Engineer: The target is an ArpU family phage transcriptional regulator from Bacillaceae: MLSKGGLALQKEEKQKVEQVLAQYNLDKLTLAYDEMPKVTAQYTLLSTGSSKPFFTQQEDEMKQEQTERQAFLDVIQECINRLSEVERELIVRRYLEEDRFDYQVYMEMMISERQYYRLKTKALAKLHYLMGVAGYIV

The starting design is a 64-residue minibinder: SEDEFADSEEDEENLEQLKELLKNSKGLSKEEVVDRFLKFMDSSDPSEALIFAFPREVQKYLNQ

How does it sit on the target?

Analyst: Every structure here is modelled, so each effect on binding is a prediction, not a measurement. On the binder's second helix, V34 and F37 rest against target Y129, L38 lies among target R82, K126 and L130, and D35 and D42 form salt bridges with target R82 and K126, respectively. In the following loop, binder D45 pairs with target R118. On the binder's third helix, F52 meets target Q10, E13, K14, L124, A125 and H128, while binder P55, V58 and L62 gather around target Y129.

Engineer: How does the V34M mutant fare against the starting design?

Analyst: It is predicted to fare about equally. Valine touches target Y129, and the longer methionine also reaches target R82, L130 and V133. Elsewhere, binder E48 loses its salt bridge with target K14. The wider contact brings no clear gain, so the start remains the working design.

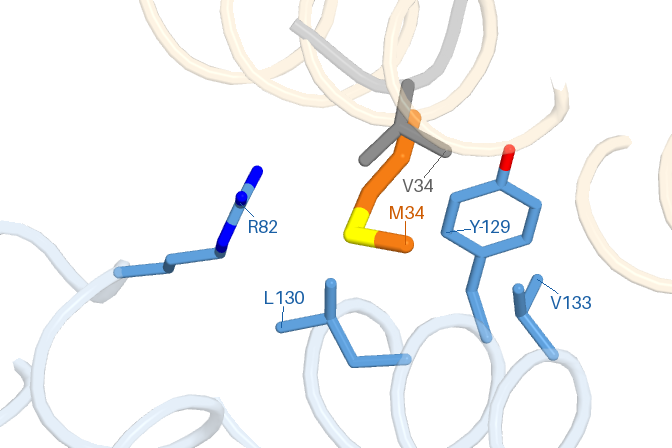
V34M, with the old side chain in gray, the new one in orange and target R82, Y129, L130 and V133 in blue. Dashes in these pictures mark polar contacts in a single prediction; the description keeps to bonds found in a majority of the models.

Engineer: Is L38N likely to harm binding?

Analyst: Yes, it is predicted to be harmful. Leucine lies against target R82, K126 and L130, and the mutant cannot be placed reliably. A shorter, polar asparagine probably makes a poor partner for a leucine and the hydrocarbon stems of arginine and lysine. L38 stays.

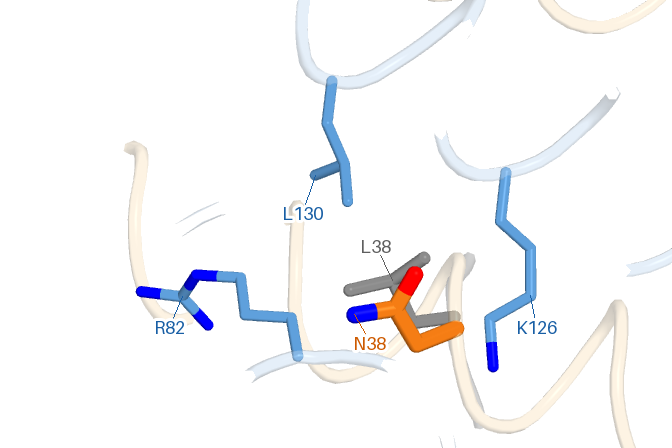
L38N, shown with target R82, K126 and L130.

Engineer: If F52I were the only difference from the working design, would binding remain the same?

Analyst: No, predicted binding decreases, so F52 is kept. Its ring spans the target segment around E13 and the one around A125. Isoleucine is hydrophobic too, but shorter and branched near the backbone, so it may not fill that space. The mutant's position is too uncertain to confirm this.

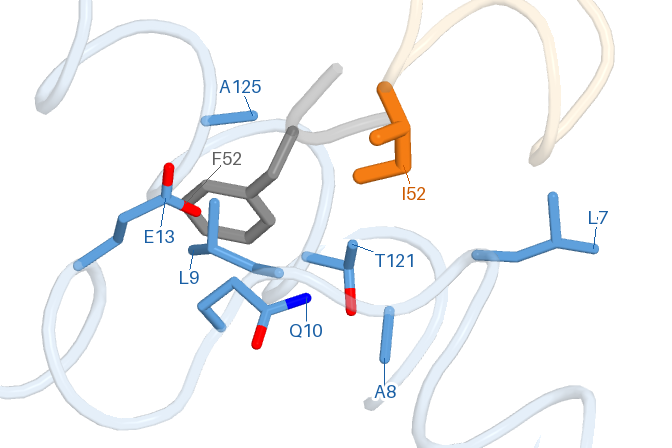
F52I, shown with target L9, Q10, E13, T121 and A125.

Engineer: How does E48A stack up against the working design?

Analyst: Roughly level in the predictions. Glutamate forms a salt bridge with target K14 and leans on target T121, whereas alanine only grazes target Q10 and T121. Binder R56 also loses its bridge to target E13, while binder M41 gains contact with target A125. Those bridges seem dispensable, but the edit is not adopted.

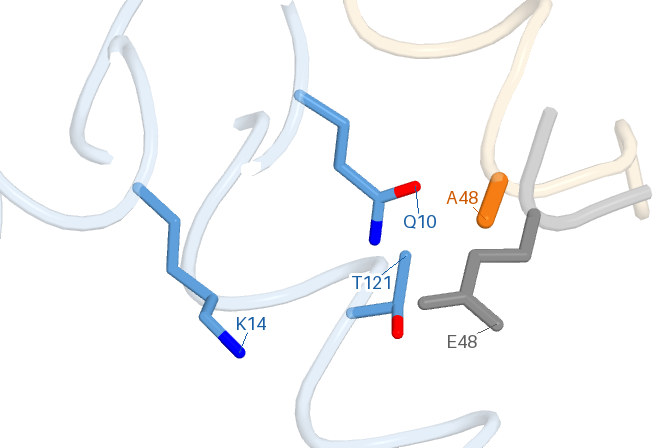
E48A, shown with target Q10, K14 and T121.

Engineer: Does M41A+F52S weaken or strengthen binding?

Analyst: It weakens predicted binding, and both edits are dropped. Binder M41 touches target K126 and has a backbone hydrogen bond with target K122, while binder F52 supplies a broad ring. Shrinking both presumably removes useful nonpolar surface, but the mutant has no dependable bound arrangement, and neither edit's share can be separated.

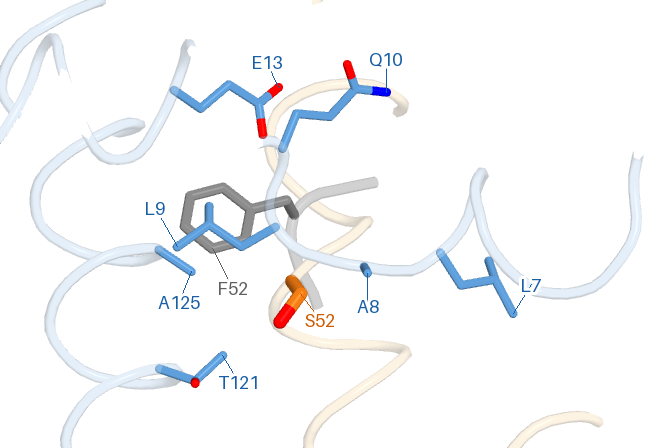
The F52S edit, shown with target L9, Q10, E13, T121 and A125.

Engineer: How does P55G fare against the working design?

Analyst: It is predicted to fare better. Proline rests against target Y129, which glycine hardly reaches, and binder I51 loses contact with target T121, so the contacts don't explain the gain. Proline lacks the backbone NH a helix uses for hydrogen bonding, and removing it may ease strain in the third helix. P55G joins the working design.

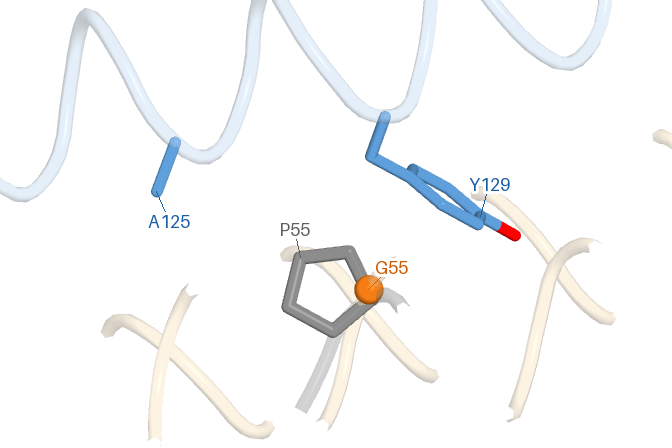
P55G, shown with target A125 and Y129.

Engineer: Is D11E+F52L likely to be harmful?

Analyst: Yes, a large loss is predicted, and the pair is discarded. Binder D11, on the first helix, has no consistent contact with the target, while binder F52 sits within the interface. That makes F52L the likelier cause, though this mutant settles into no clear position and cannot distinguish the two.

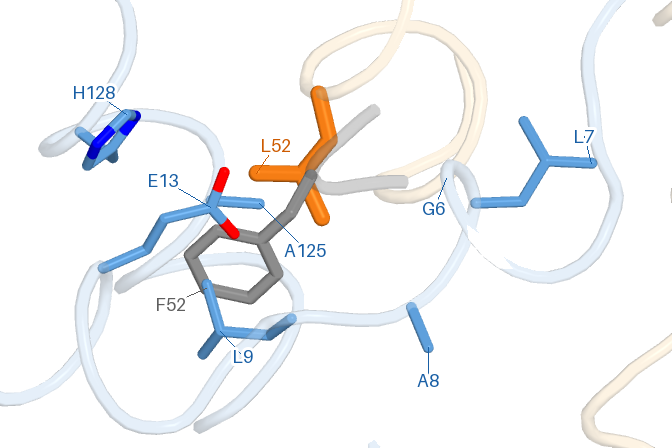
The F52L edit of D11E+F52L, shown with target L9, E13, A125 and H128.

Engineer: With F52L as the only difference, would binding stay the same?

Analyst: No, it is predicted to fall sharply, so this edit alone suffices for a large loss. The new contacts cannot be read with confidence. Since isoleucine also falls short, the site beside target A125 and H128 seems to need the size or flatness of a ring as well as hydrophobicity. F52 stays.

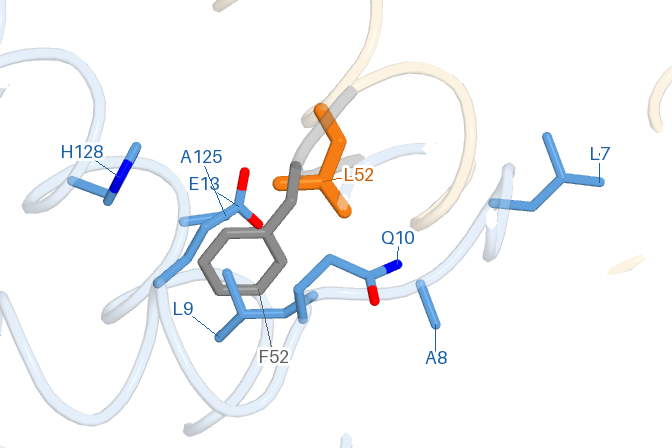
F52L alone, shown with target L9, Q10, E13, A125 and H128.

Engineer: How does D11E alone stack up?

Analyst: Behind the working design in predicted binding, so D11 is retained. The edit keeps the charge and adds a methylene group, and neither side chain engages the target steadily. Binder L38 loses contact with target L130, and binder I51 with target K122. The effect may be indirect, but its route is unclear.

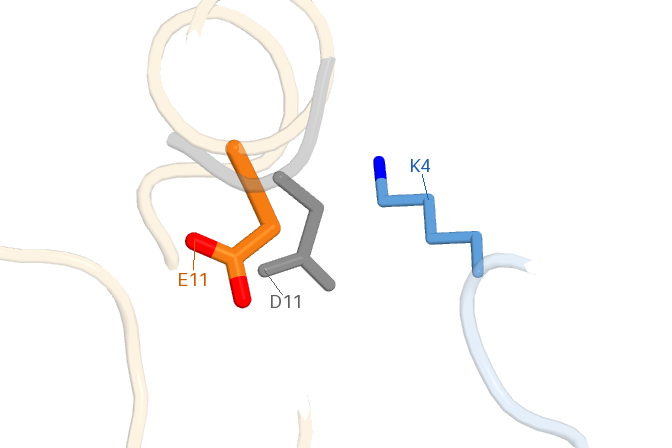
D11E, shown with target K4.

Engineer: Does A49Q weaken or strengthen binding?

Analyst: Neither, as predicted binding holds steady. On the binder's third helix, alanine touches target L2. Glutamine instead meets target L7 and makes a backbone hydrogen bond with target Q10. Exchanging contacts near the target's N-terminus offers no evident advantage, and A49 stays.

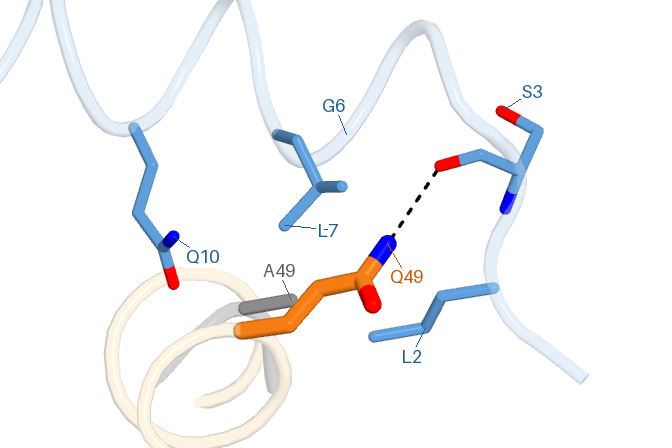
A49Q, shown with target L2, L7 and Q10.

Engineer: How does L38Y fare compared with the working design?

Analyst: Far worse in the predictions, and it is rejected. Leucine's fit against target R82, K126 and L130 gives way to an uncertain placement. Tyrosine may be too bulky there, or its hydroxyl hard to accommodate. Together with L38N, this suggests a preference for a medium-sized, nonpolar side chain.

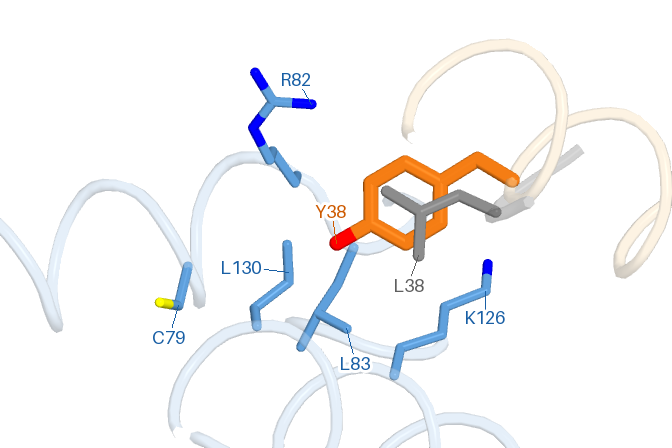
L38Y, shown with target C79, R82, L83, K126 and L130.

Engineer: Is A49V likely to harm binding?

Analyst: No, it is expected to be neutral. Valine trades alanine's contact with target L2 for one with target L7. A small branched hydrophobe does about as well as glutamine, which suggests a permissive position. The working design is unchanged.

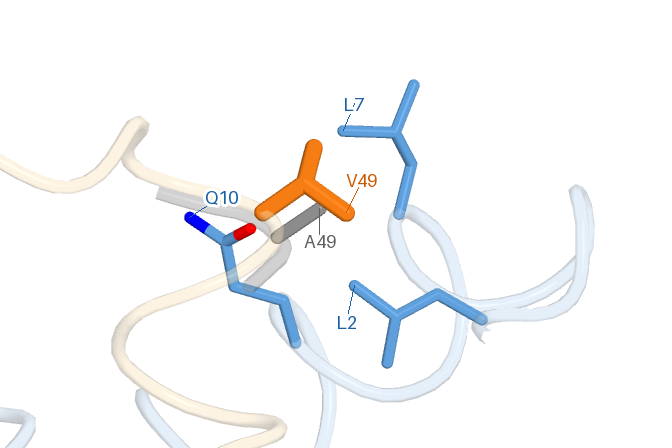
A49V, shown with target L2, L7 and Q10.

Engineer: If I51L+Q59L were the only change, would binding remain the same?

Analyst: No, predicted binding increases. Both edits are on the binder's third helix. At position 51, leucine keeps isoleucine's contact with target K122 but loses target A125. At position 59, glutamine touches target G132 and hydrogen bonds to its backbone, whereas leucine gives up that bond and lies against target Y129, G132 and V133. Binder E48 also picks up target Q10.

Covering the nonpolar patch at target Y129 and V133 could explain the gain, but neither edit is tested alone. Both enter the working design.

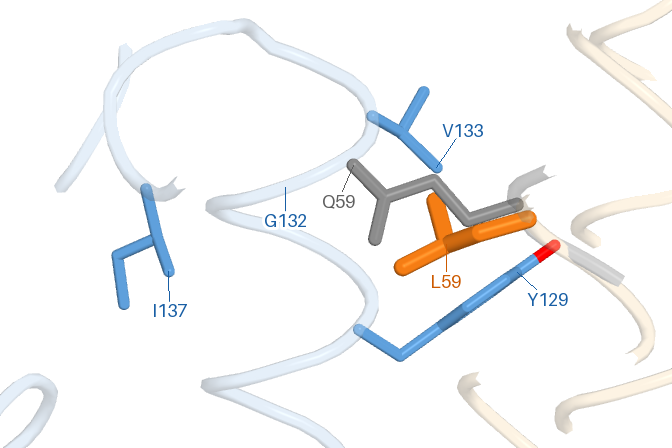
The Q59L edit, shown with target Y129, G132, V133 and I137.

Engineer: How does V58S stack up against that design?

Analyst: Ahead of it in predicted binding. Valine simply rests against target Y129, while serine keeps the contact and adds a hydrogen bond. Tyrosine has a polar hydroxyl as well as a ring, so a small polar partner may suit it. Binder K30 also gains target V133, while binder M41 loses target A125 and binder E48 loses target Q10, so the new bond may not be the whole explanation. V58S is carried forward.

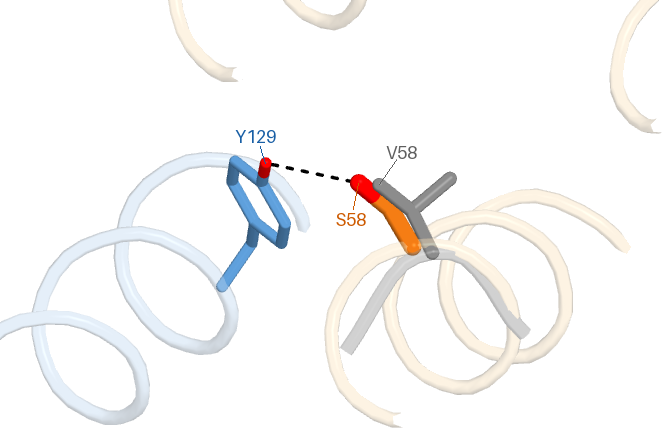
V58S, shown with target Y129.

Engineer: Does F37L weaken or strengthen binding?

Analyst: Neither, according to the predictions. Leucine contacts target Y129 just as phenylalanine does, though binder M41 loses its backbone hydrogen bond with target K122. The same substitution is costly at binder position 52, but here the ring appears optional. Without a gain, F37 stays.

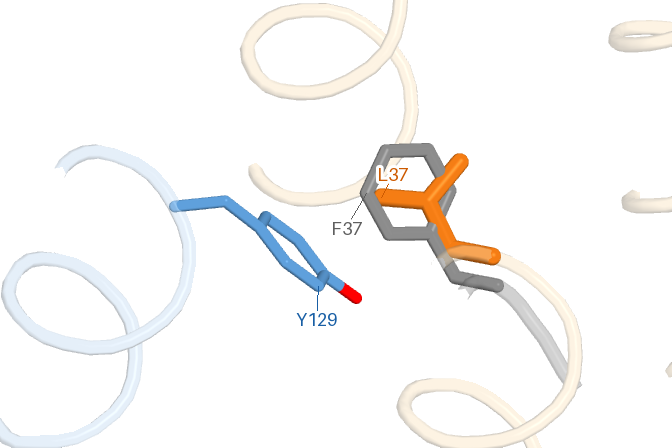
F37L, shown with target Y129.

Engineer: Briefly, how does A49S fare?

Analyst: About equally in computed binding, so it is left out. In the working design, alanine only brushes target Q10, and serine touches target L2 instead. With glutamine, valine and serine all tolerated, these shifting contacts probably contribute little.

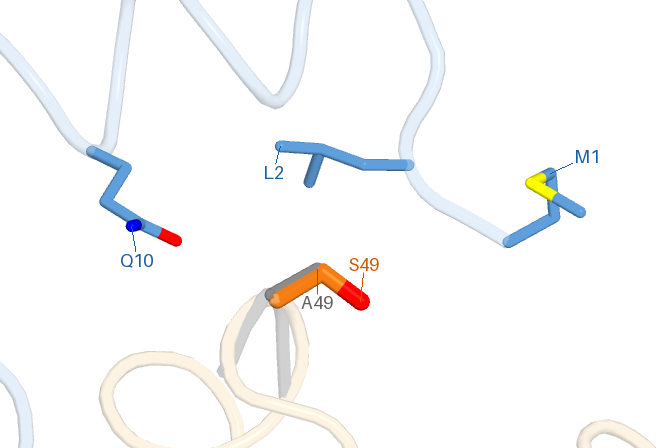
A49S, shown with target M1, L2 and Q10.

Engineer: Is D45F likely to be harmful?

Analyst: No, it is predicted to be neutral. The binder's loop loses its salt bridge with target R118, and phenylalanine makes only glancing contact there. Salt bridges open to water often add little net stability, which may apply here. D45 is kept.

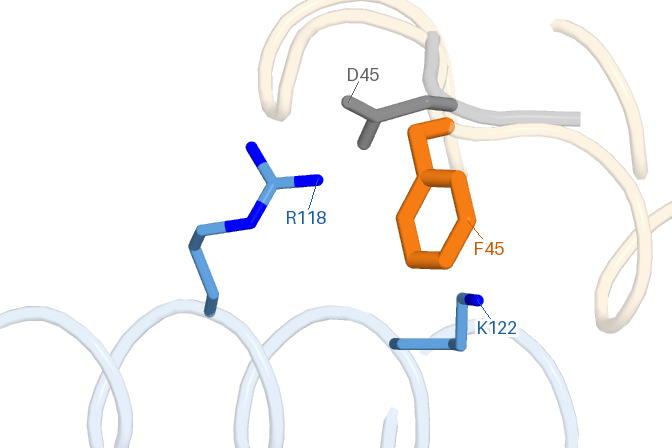
D45F, shown with target R118 and K122.

Engineer: With F37L+D45F together, would binding remain the same?

Analyst: Yes, it is expected to stay about the same. Binder L37 still meets target Y129, while binder F45 has no lasting contact to replace the salt bridge. Binder D42 gains a bridge to target K122, but binder M41 loses its backbone hydrogen bond there. Binder L51 and L62 also lose target T121 and Y129, respectively. The interface seems to absorb these shifts, and neither edit is adopted.

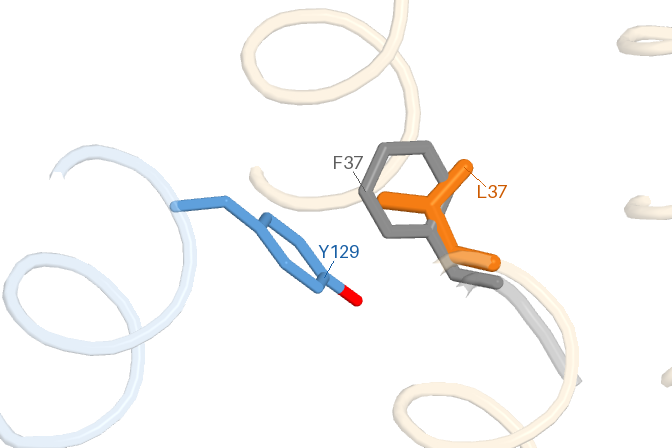
The F37L edit of F37L+D45F, shown with target Y129.

Engineer: Which design comes out best overall?

Analyst: The one carrying I51L+P55G+V58S+Q59L. It is predicted to bind far better than the start, with a confidently modelled interface. Its sequence is: SEDEFADSEEDEENLEQLKELLKNSKGLSKEEVVDRFLKFMDSSDPSEALLFAFGRESLKYLNQ

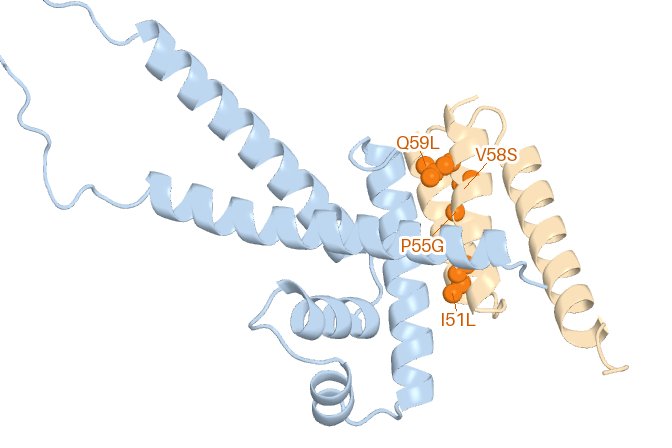
The final complex, with the target in pale blue, the binder in pale orange and the side chains that differ from the start as orange spheres.

Engineer: What does this target want from a binder?

Analyst: The predictions favor two hydrophobic anchors: phenylalanine at binder position 52, between the target segments bearing E13 and A125, and leucine at binder position 38, against target R82 and K126. Around target Y129, they favor nonpolar side chains at binder positions 34 and 37, a hydrogen-bonding serine at 58, and glycine over proline at 55. Leucine at 59, covering target Y129 and V133, is favored jointly with leucine at 51, beside target T121 and K122.

Binder D35 and D42 complement target R82 and K126, though their importance is untested. Binder positions 45, 48 and 49 tolerate the substitutions tried, with no predicted gain. The predictions argue against replacing the ring at 52 with a smaller side chain, putting a polar or bulky residue at 38, or lengthening binder D11 to glutamate, even though it makes no steady contact.